Target, a bacterial MarR-type helix-turn-helix protein: MLQDAQDFLALWKDLINRVVFLEKRYVFCYEDLRLHPSELHVLLAIHNEPEANATRLAARLGVTKGAVSQALKRLEGKGVIIKSVDPSQKNEVTVLFTTVGRRAVESFLTQRSVARQRFHKHLSSLSETEKETLRRFLEEATSFLPLGK

Starting binder, a nanobody: DVQLVESGGGLVQPGGSLRLSCAYSGSGVDFYSIDWYRQAPGKERELVAGIRIRFRGRADSTNYADSVKGRFTISRDSAKNTVYLQMNSLKPEDTAVYYCNALAVRGRSAGQYWGQGTQVTVSS

Computed backbone of the complex, before any changes:
């Protein structure tokens, strides 16, 4: 029991360290674009919820509105997104993907789909009870983490 | 290069129905929204309904002007590159020229495009 808890804490620590390493070092490359995790997270959030404002995006991503704004500026400067006026609401600005931006997101989603298939396959081998135990563990674990950075 | 072709307009009695179509096309163009507007004589052009198009199989989103909610339905057939406006329970005040409008991107340029319009007349 005590040894099992120490083994789980070690596994947990290794997982967190790997996530932190990836958040600092990973770069997604598509043609001439180089996209860092902070930029990818914002792009994917826009892809999933195009009508979301900066406040909603920040809440969804667990970051500040300023961090979202900085990521949007970098993405615009890289030619991934553009801002346009919504013709149905004259004062509303809409974020659109450029052609290369759309293709970059699609390429990333295809790559992620392969990894998700492998993850789904592992989950499908588990019972409903085992999945529920994992769900509760992950929910509890995230409650131990400090909020905001 | 971007083309929008409306069809399906006509004369209909009050309480009747019509379905408008907007066929949209363009080589190398990504369409982000297709909206229906209408303009009655002596009035300003107004939004009727709109679709925001999503890529990678995500569901489109729709919006409606208050004056048409519950009577009009906007939909898209992506295989035919066509947006439909189903207009039910038509009233004389729905009489107008109906235009489709597209927000589209080619490369790094966004633009808005308008069709030629189709007349809808609701009269006894």
């Amino acid at each position: 029991m005590l040894q099992d808890a120490q083994d789980f804490l070690a596994l947990w620590k290794d997982l967190i360290n790997r996530v932190v390493f990836l958040e600092k070092r990973y770069v997604f490359c598509y043609e001439d674009l180089r996209l860092h995790p902070s930029e990818l997270h914002v792009l994917l959030a826009i892809h999933n919820e195009p009508e979301a404002n900066a406040t909603r995006l920040a809440a969804r991503l667990g970051v500040t509105k300023g961090a979202v704004s900085q990521a949007l500026k970098r993405l615009e400067g890289k030619g991934v997104i553009i801002k346009s006026v919504d013709p149905s609401q004259k004062n509303e600005v809409t974020v659109l993907f450029t052609t290369v931006g759309r293709r970059a997101v699609e390429s990333f989603l295809t790559q992620r789909s392969v990894a998700r298939q492998r993850f789904h396959k592992h989950l499908s081998s588990l019972s409903e009870t085992e999945k529920e135990t994992l769900r509760r563990f992950l929910e509890e674990a995230t409650s131990f983490l400090p909020l905001g950075k | 290069d971007v083309q929008l072709v409306e069809s399906g307009g006509g004369l209909v009695q009050p309480g009747g129905s019509l379905r408008l179509s907007c066929a949209y096309s363009g080589s190398g163009v990504d369409f982000y929204s297709i909206d229906w507007y209408r303009q009655a004589p002596g009035k300003e052009r107004e939004l009727v309904a709109g679709i925001r198009i999503r890529f990678r199989g995500r569901a489109d989103s729709t919006n409606y002007a208050d004056s048409v909610k519950g009577r009009f339905t906007i939909s898209r057939d992506s295989a035919k590159n066509t947006v439909y406006l189903q207009m039910n329970s038509l009233k004389p005040e729905d009489t107008a020229v109906y235009y489709c409008n597209a927000l589209a991107v080619r490369g790094r340029s966004a633009g808005q495009y308008w069709g030629q319009g189709t007349q809808v007349t609701v009269s006894s």

The site spans the target's helix at His47 and Asn48, the loop through Glu51, a hairpin from Ile82 to Phe97, and the helix carrying Arg102 and Leu109. CDR2 reaches the helices, CDR3 lies along the hairpin, and CDR1 touches both regions. All structures and binding outcomes here are computed, not measured.

Numbering is sequential, without antibody insertion codes. Substitutions are always in the binder, and the partners they touch belong to the target. Each mutant is built on, and compared with, the best design so far: the template.

## Mutant 1: D30E, R54F

In CDR1, Asp30 forms a salt bridge with the target's Arg102, while CDR2's Arg54 rests on Pro50. So, mutant versus template: the mutant is predicted to bind more weakly. It has no reliable pose, so the contacts can't explain why.

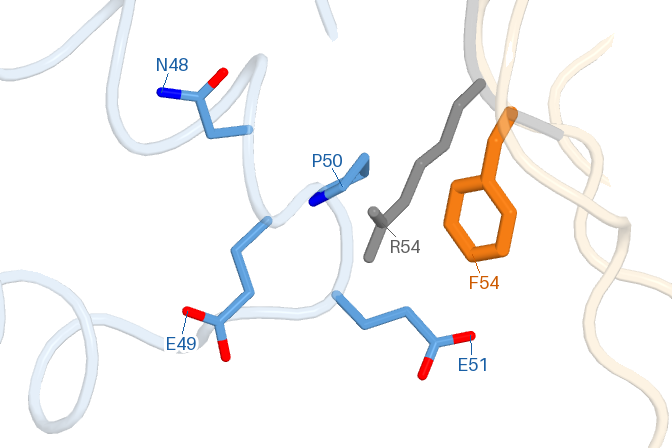
R54F near target Pro50 and Glu51, with the old side chain gray, the new one orange and target residues blue. Only one of the repeated predictions is pictured each time, with dashes for its possible hydrogen bonds; the text counts only contacts that most of the models share.

## Mutant 2: L103W

Leu103 in CDR3 lies against the target's Leu96. The L103W mutant looks like a better binder in the prediction and becomes the template. Trp103 hydrogen-bonds to Ser84 and covers Ser84 through Pro87, Thr94 and Leu96. That broader coverage of the hairpin probably outweighs the packing lost elsewhere, at Phe97 and Ser88.

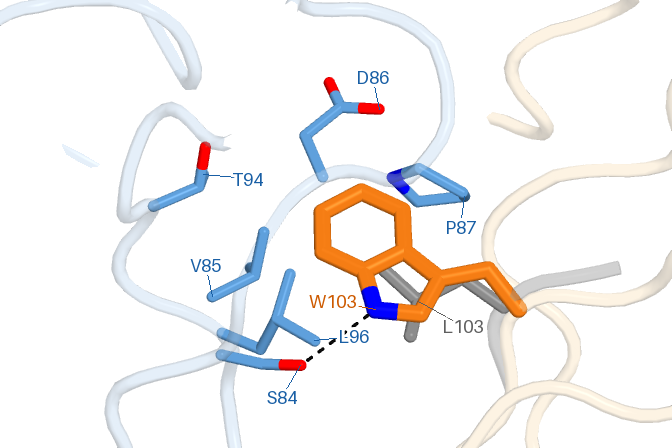
L103W beside target Ser84, Pro87, Thr94 and Leu96.

## Mutant 3: D30Q, A110I

Asp30 pairs with Arg102, and CDR3's Ala110 grazes the target's Ile82, Ser84 and Leu96. Against the template, these substitutions are predicted to leave a far poorer binder. No dependable pose emerges. Lost charge or crowding at the hairpin could be responsible.

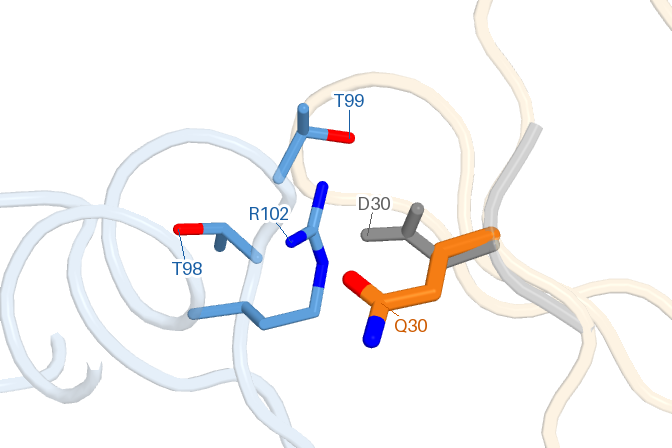
D30Q laid onto the template's pose, near target Thr99 and Arg102.

## Mutant 4: Y32F, R58Y

CDR1's Tyr32 touches Leu96 and hydrogen-bonds to the Phe97 backbone. CDR2's Arg58 bonds to the backbone of His47 and Asn48. This binder comes out as a weaker predicted hit than the template. Tyr58 leans on His47 and bonds to Asn48, but Phe32 cannot bond to Phe97. Either change might carry the cost.

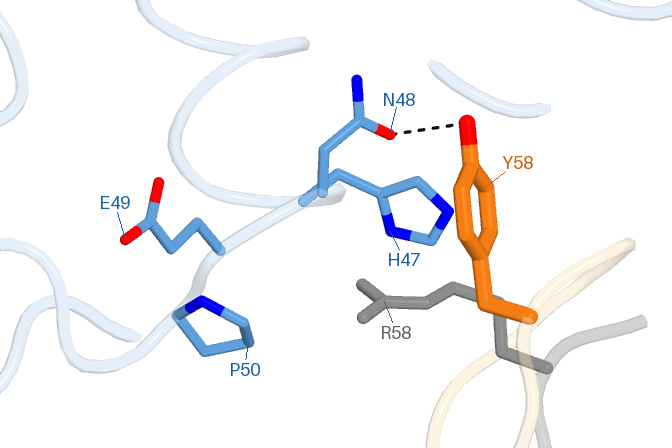
R58Y beside target His47 and Asn48.

## Mutant 5: Y32F

Now only Tyr32 changes, at its contact with Leu96 and Phe97. We'd expect binding to be weaker than the template's. Phe32 still touches Leu96, so the missing hydroxyl and its bond to the target's backbone are the likely cause. This may also account for the previous result.

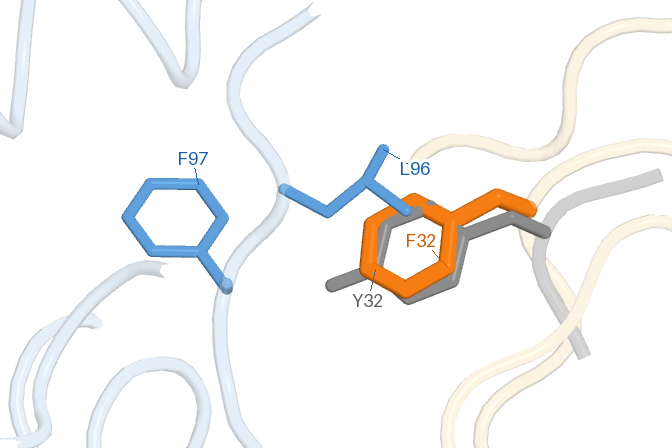
Y32F beside target Leu96 and Phe97.

## Mutant 6: R54W, F55H

In this template, Arg54 sits on Pro50 and pairs with Glu51, while Phe55 lies against Arg102. With both substitutions in place, predicted binding is far weaker. Trp54 reaches Pro50 and Glu51 but has no charge to offer, and His55 makes no lasting contact. Both losses plausibly contribute.

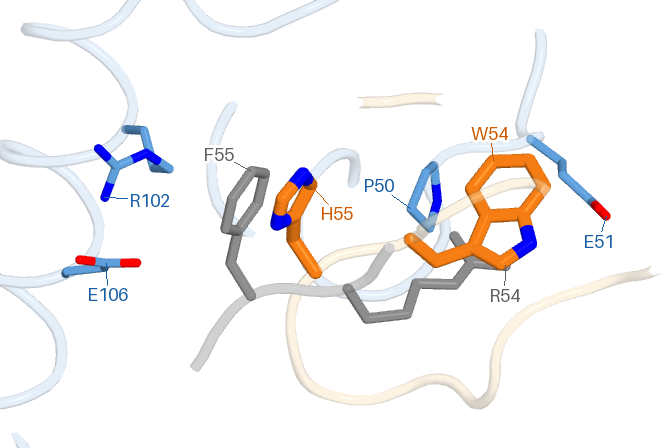
R54W and F55H near target Pro50, Glu51 and Arg102.

## Mutant 7: F55H, R56Y

Phe55 meets Arg102. Its CDR2 neighbour Arg56 touches Leu109 and hydrogen-bonds to Thr110 and the backbone of Glu106 and Leu109. Mutant versus template: the mutant binds more weakly in the model. Tyr56 contacts Glu106 and Leu109 without those bonds. His55 again disengages, suggesting that a smaller, more polar ring suits this spot poorly.

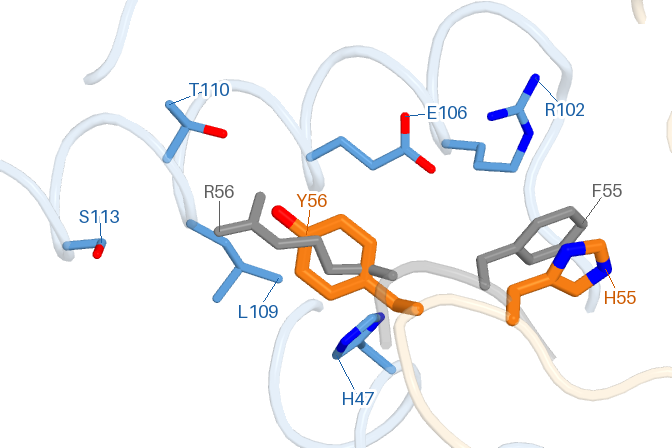
F55H and R56Y near target Arg102, Glu106 and Leu109.

## Mutant 8: Y32F, W103I

Tyr32 holds the Phe97 backbone, and Trp103 spreads across the hairpin. This mutant looks like a worse binder, computationally. The pose changes, with Ile103 on Ile82 and Phe32 on Ser84, Thr94 and Leu96. Since Y32F is unfavorable alone, isoleucine's own effect is unclear.

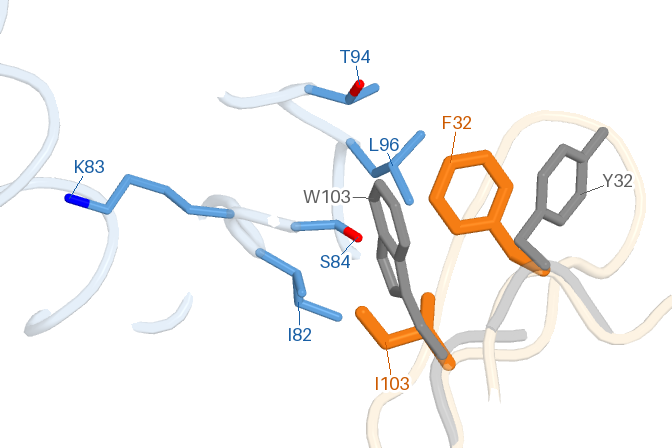
Y32F and W103I near target Ile82, Ser84 and Leu96, with the old binder laid onto the new pose.

## Mutant 9: D30Q, D35Y

Asp30 pairs with Arg102, while CDR1's Asp35 only brushes Pro87 and Ser88. Against the template, the changes are predicted to give a poorer binder. Gln30 bonds to the backbone of Phe97 and Thr98, and Tyr35 to Asp86 and Ser88. These gains apparently don't repay losing the salt bridge and the binder's Arg52 bond to Ser88.

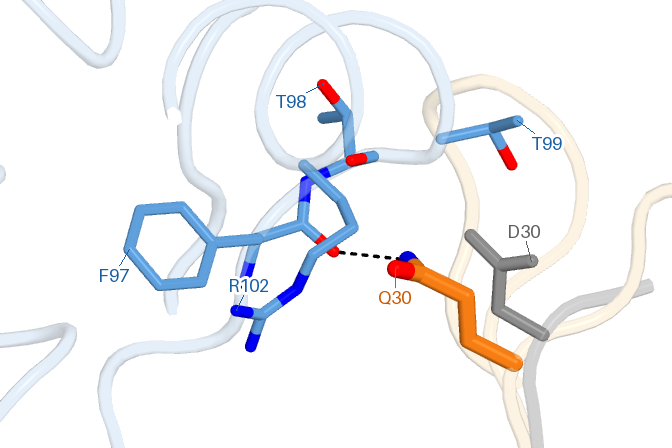
D30Q beside target Phe97, Thr98 and Arg102.

## Mutant 10: R56W, R58Y

Arg56 bonds to the target helix around Leu109, and Arg58 to the His47 and Asn48 backbone. This binder is a stronger predicted hit, and both substitutions enter the template. Trp56 nestles among His47, Phe97, Arg102, Val105, Glu106 and Leu109, while Tyr58 lies on His47 and Asn48. The binder's Phe55 also gains a backbone bond to His47. Burying this partly hydrophobic surface probably helps, though neither substitution is tested alone.

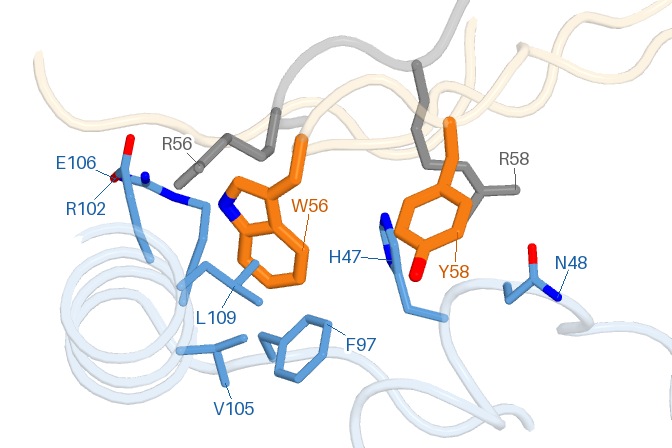
R56W and R58Y among target His47, Asn48, Phe97, Val105 and Leu109.

## Mutant 11: G107N, A110L

CDR3's Gly107 hydrogen-bonds through its backbone to the target's Thr99, and Ala110 skims the hairpin. We'd expect binding far weaker than the template's. As with A110I, there is no trustworthy pose, hinting that position 110 has little room. Replacing the flexible glycine could matter too.

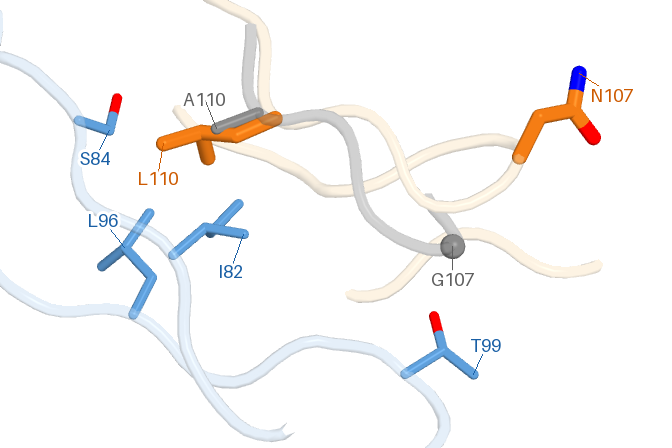
G107N and A110L laid onto the template's pose, near target Ile82, Leu96 and Thr99.

## Mutant 12: D35T, W103L

Asp35 scarcely reaches Ser88, while Trp103 covers the hairpin and bonds to Ser84. With these substitutions in place, predicted binding is stronger, and both carry forward. Thr35 touches Pro87 and bonds to the Ser88 backbone, and the restored Leu103 contacts Asp86 and Leu96. The binder's Ser33, Tyr37 and Arg52 pick up Asp86, Pro87 and Thr94, respectively.

Because tryptophan beat leucine earlier, Thr35 is the likelier source of the gain, perhaps by removing a negative charge near the target's Asp86. The two may also work together.

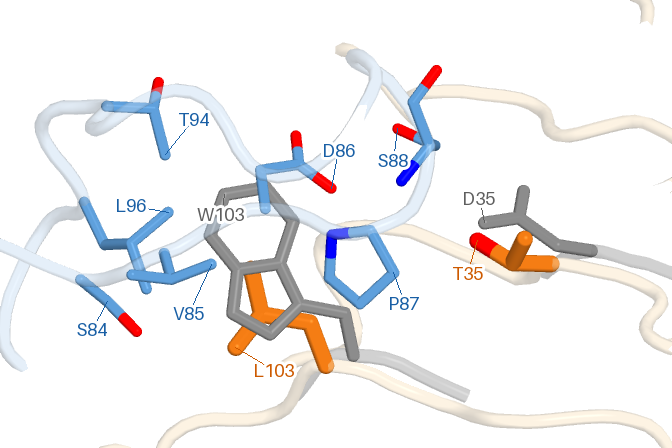
D35T and W103L beside target Asp86, Pro87, Ser88 and Leu96.

## Mutant 13: D30K, F55N

Asp30 pairs with Arg102, and Phe55 now contacts His47, Phe97 and Arg102. Set against the template, the mutant is modelled as binding more weakly. Lys30 puts a positive charge beside Arg102, and Asn55 trades the ring's packing for a hydrogen bond to that arginine. Repulsion and lost burial are both plausible causes.

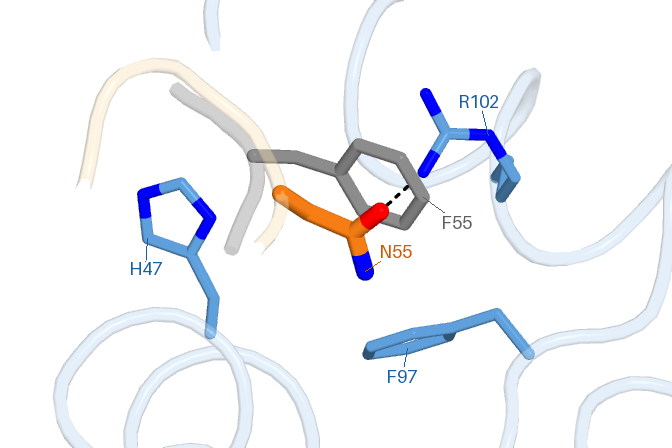
F55N beside target His47, Phe97 and Arg102.

## Mutant 14: L103H, G107N

Leu103 touches Asp86 and Leu96, and Gly107 holds Thr99. This mutant looks like a worse binder in the prediction. His103 adds a bond to Ser84 and Asn107 keeps the backbone bonds, but the binder's Ser33 and Thr35 lose their hairpin contacts, which may explain the decline. Asn107 permits a pose here, casting more suspicion on A110L in mutant 11.

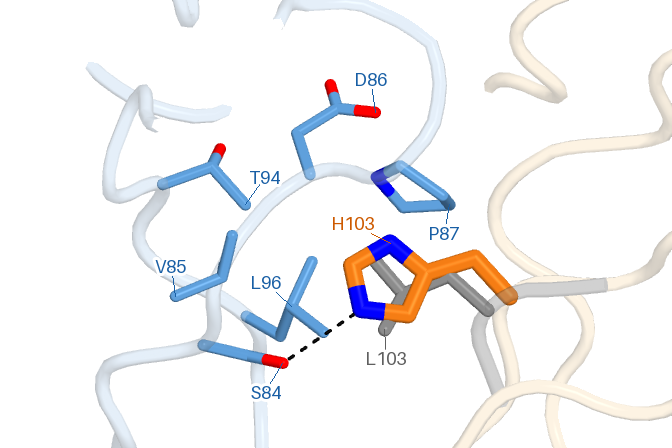
L103H beside target Ser84, Asp86 and Leu96.

## Mutant 15: D30N, I34L

Asp30 has its salt bridge to Arg102, while CDR1's Ile34 hardly meets Ser88. Against the template, the pair is predicted to make a poorer binder. Leu34 stays marginal, and Asn30 hydrogen-bonds to Arg102. Lost charge is the simplest explanation, although Leu34 could have an indirect effect.

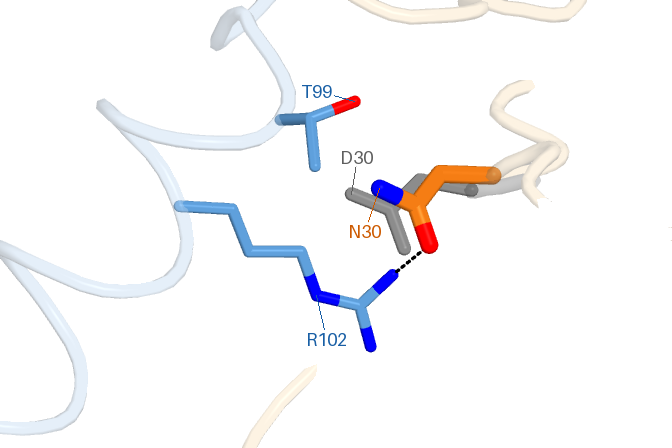
D30N near target Thr99 and Arg102.

## Mutant 16: W56F, Y58S

Trp56 fills the space between the target's helices, and Tyr58 covers His47 and Asn48. This binder is a weaker predicted hit than the template. Phe56 keeps most of tryptophan's partners but misses Phe97, and Ser58 has no persistent contact. The smaller side chains presumably bury less surface.

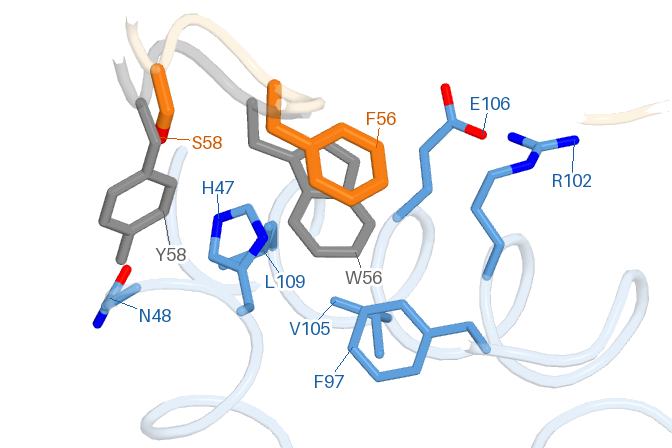
W56F and Y58S near target His47, Asn48, Phe97 and Leu109.

## Mutant 17: R54P, A110M

Arg54 bonds to the His47 and Asn48 backbone, lies on His47 and Pro50, and pairs with Glu51. Ala110 lightly touches the hairpin. We'd expect much weaker binding than the template's. Met110 reaches Ile82, but Pro54 loses all of arginine's contacts and may distort CDR2. The binder's Val105 also leaves Ile82, possibly crowded by methionine.

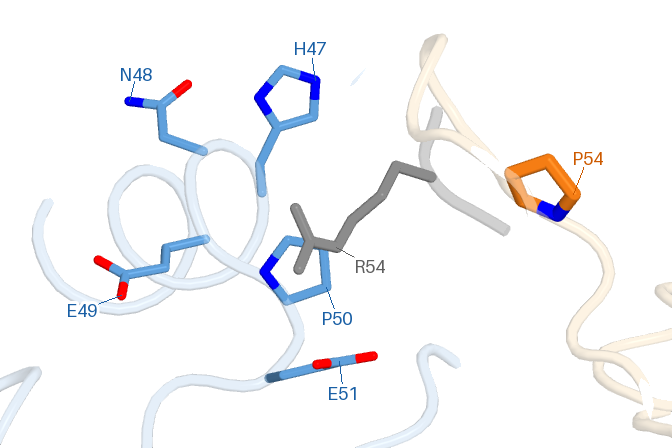
R54P near target His47, Asn48, Pro50 and Glu51.

## What this target wants

The best design overall is mutant 12, which differs from the start by D35T, R56W and R58Y. It is predicted to bind far better than the start, with a confidently modelled interface.

Its sequence: DVQLVESGGGLVQPGGSLRLSCAYSGSGVDFYSITWYRQAPGKERELVAGIRIRFWGYADSTNYADSVKGRFTISRDSAKNTVYLQMNSLKPEDTAVYYCNALAVRGRSAGQYWGQGTQVTVSS

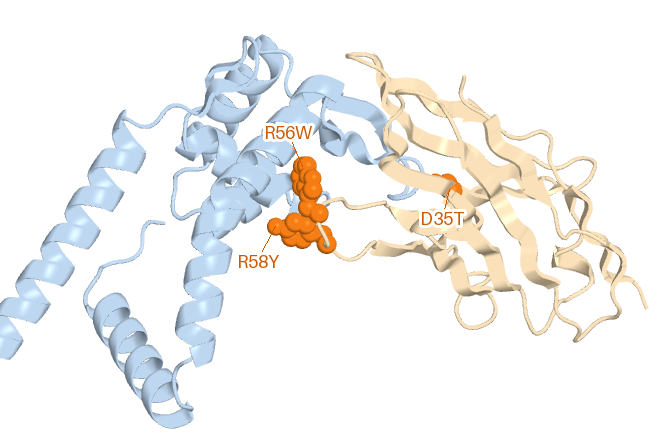
The final complex, target pale blue and binder pale orange, with side chains that differ from the start as orange spheres.

At the target's helices, the predictions favor an aromatic CDR2: Phe55, Trp56 and Tyr58, covering the surface from His47 and Asn48 to Arg102 and Leu109. They also favor complementary charges, with the binder's Asp30 facing Arg102, Arg54 facing Glu51, and Arg52 facing Asp86.

Along the hairpin, they favor Tyr32, whose hydroxyl can reach the Phe97 backbone, and a small, neutral, polar Thr35 near Pro87 and Ser88. Position 103 suits a hydrophobic side chain on Leu96: tryptophan alongside Asp35, or leucine in the best design, alongside Thr35. Gly107 supplies backbone bonds to the target's Thr99.

The predictions argue against removing Tyr32's hydroxyl, replacing Asp30 or Arg54, putting small polar residues at 55 or 58, and enlarging Ala110. Only the Tyr32 warning rests on an isolated substitution, so the others are less certain.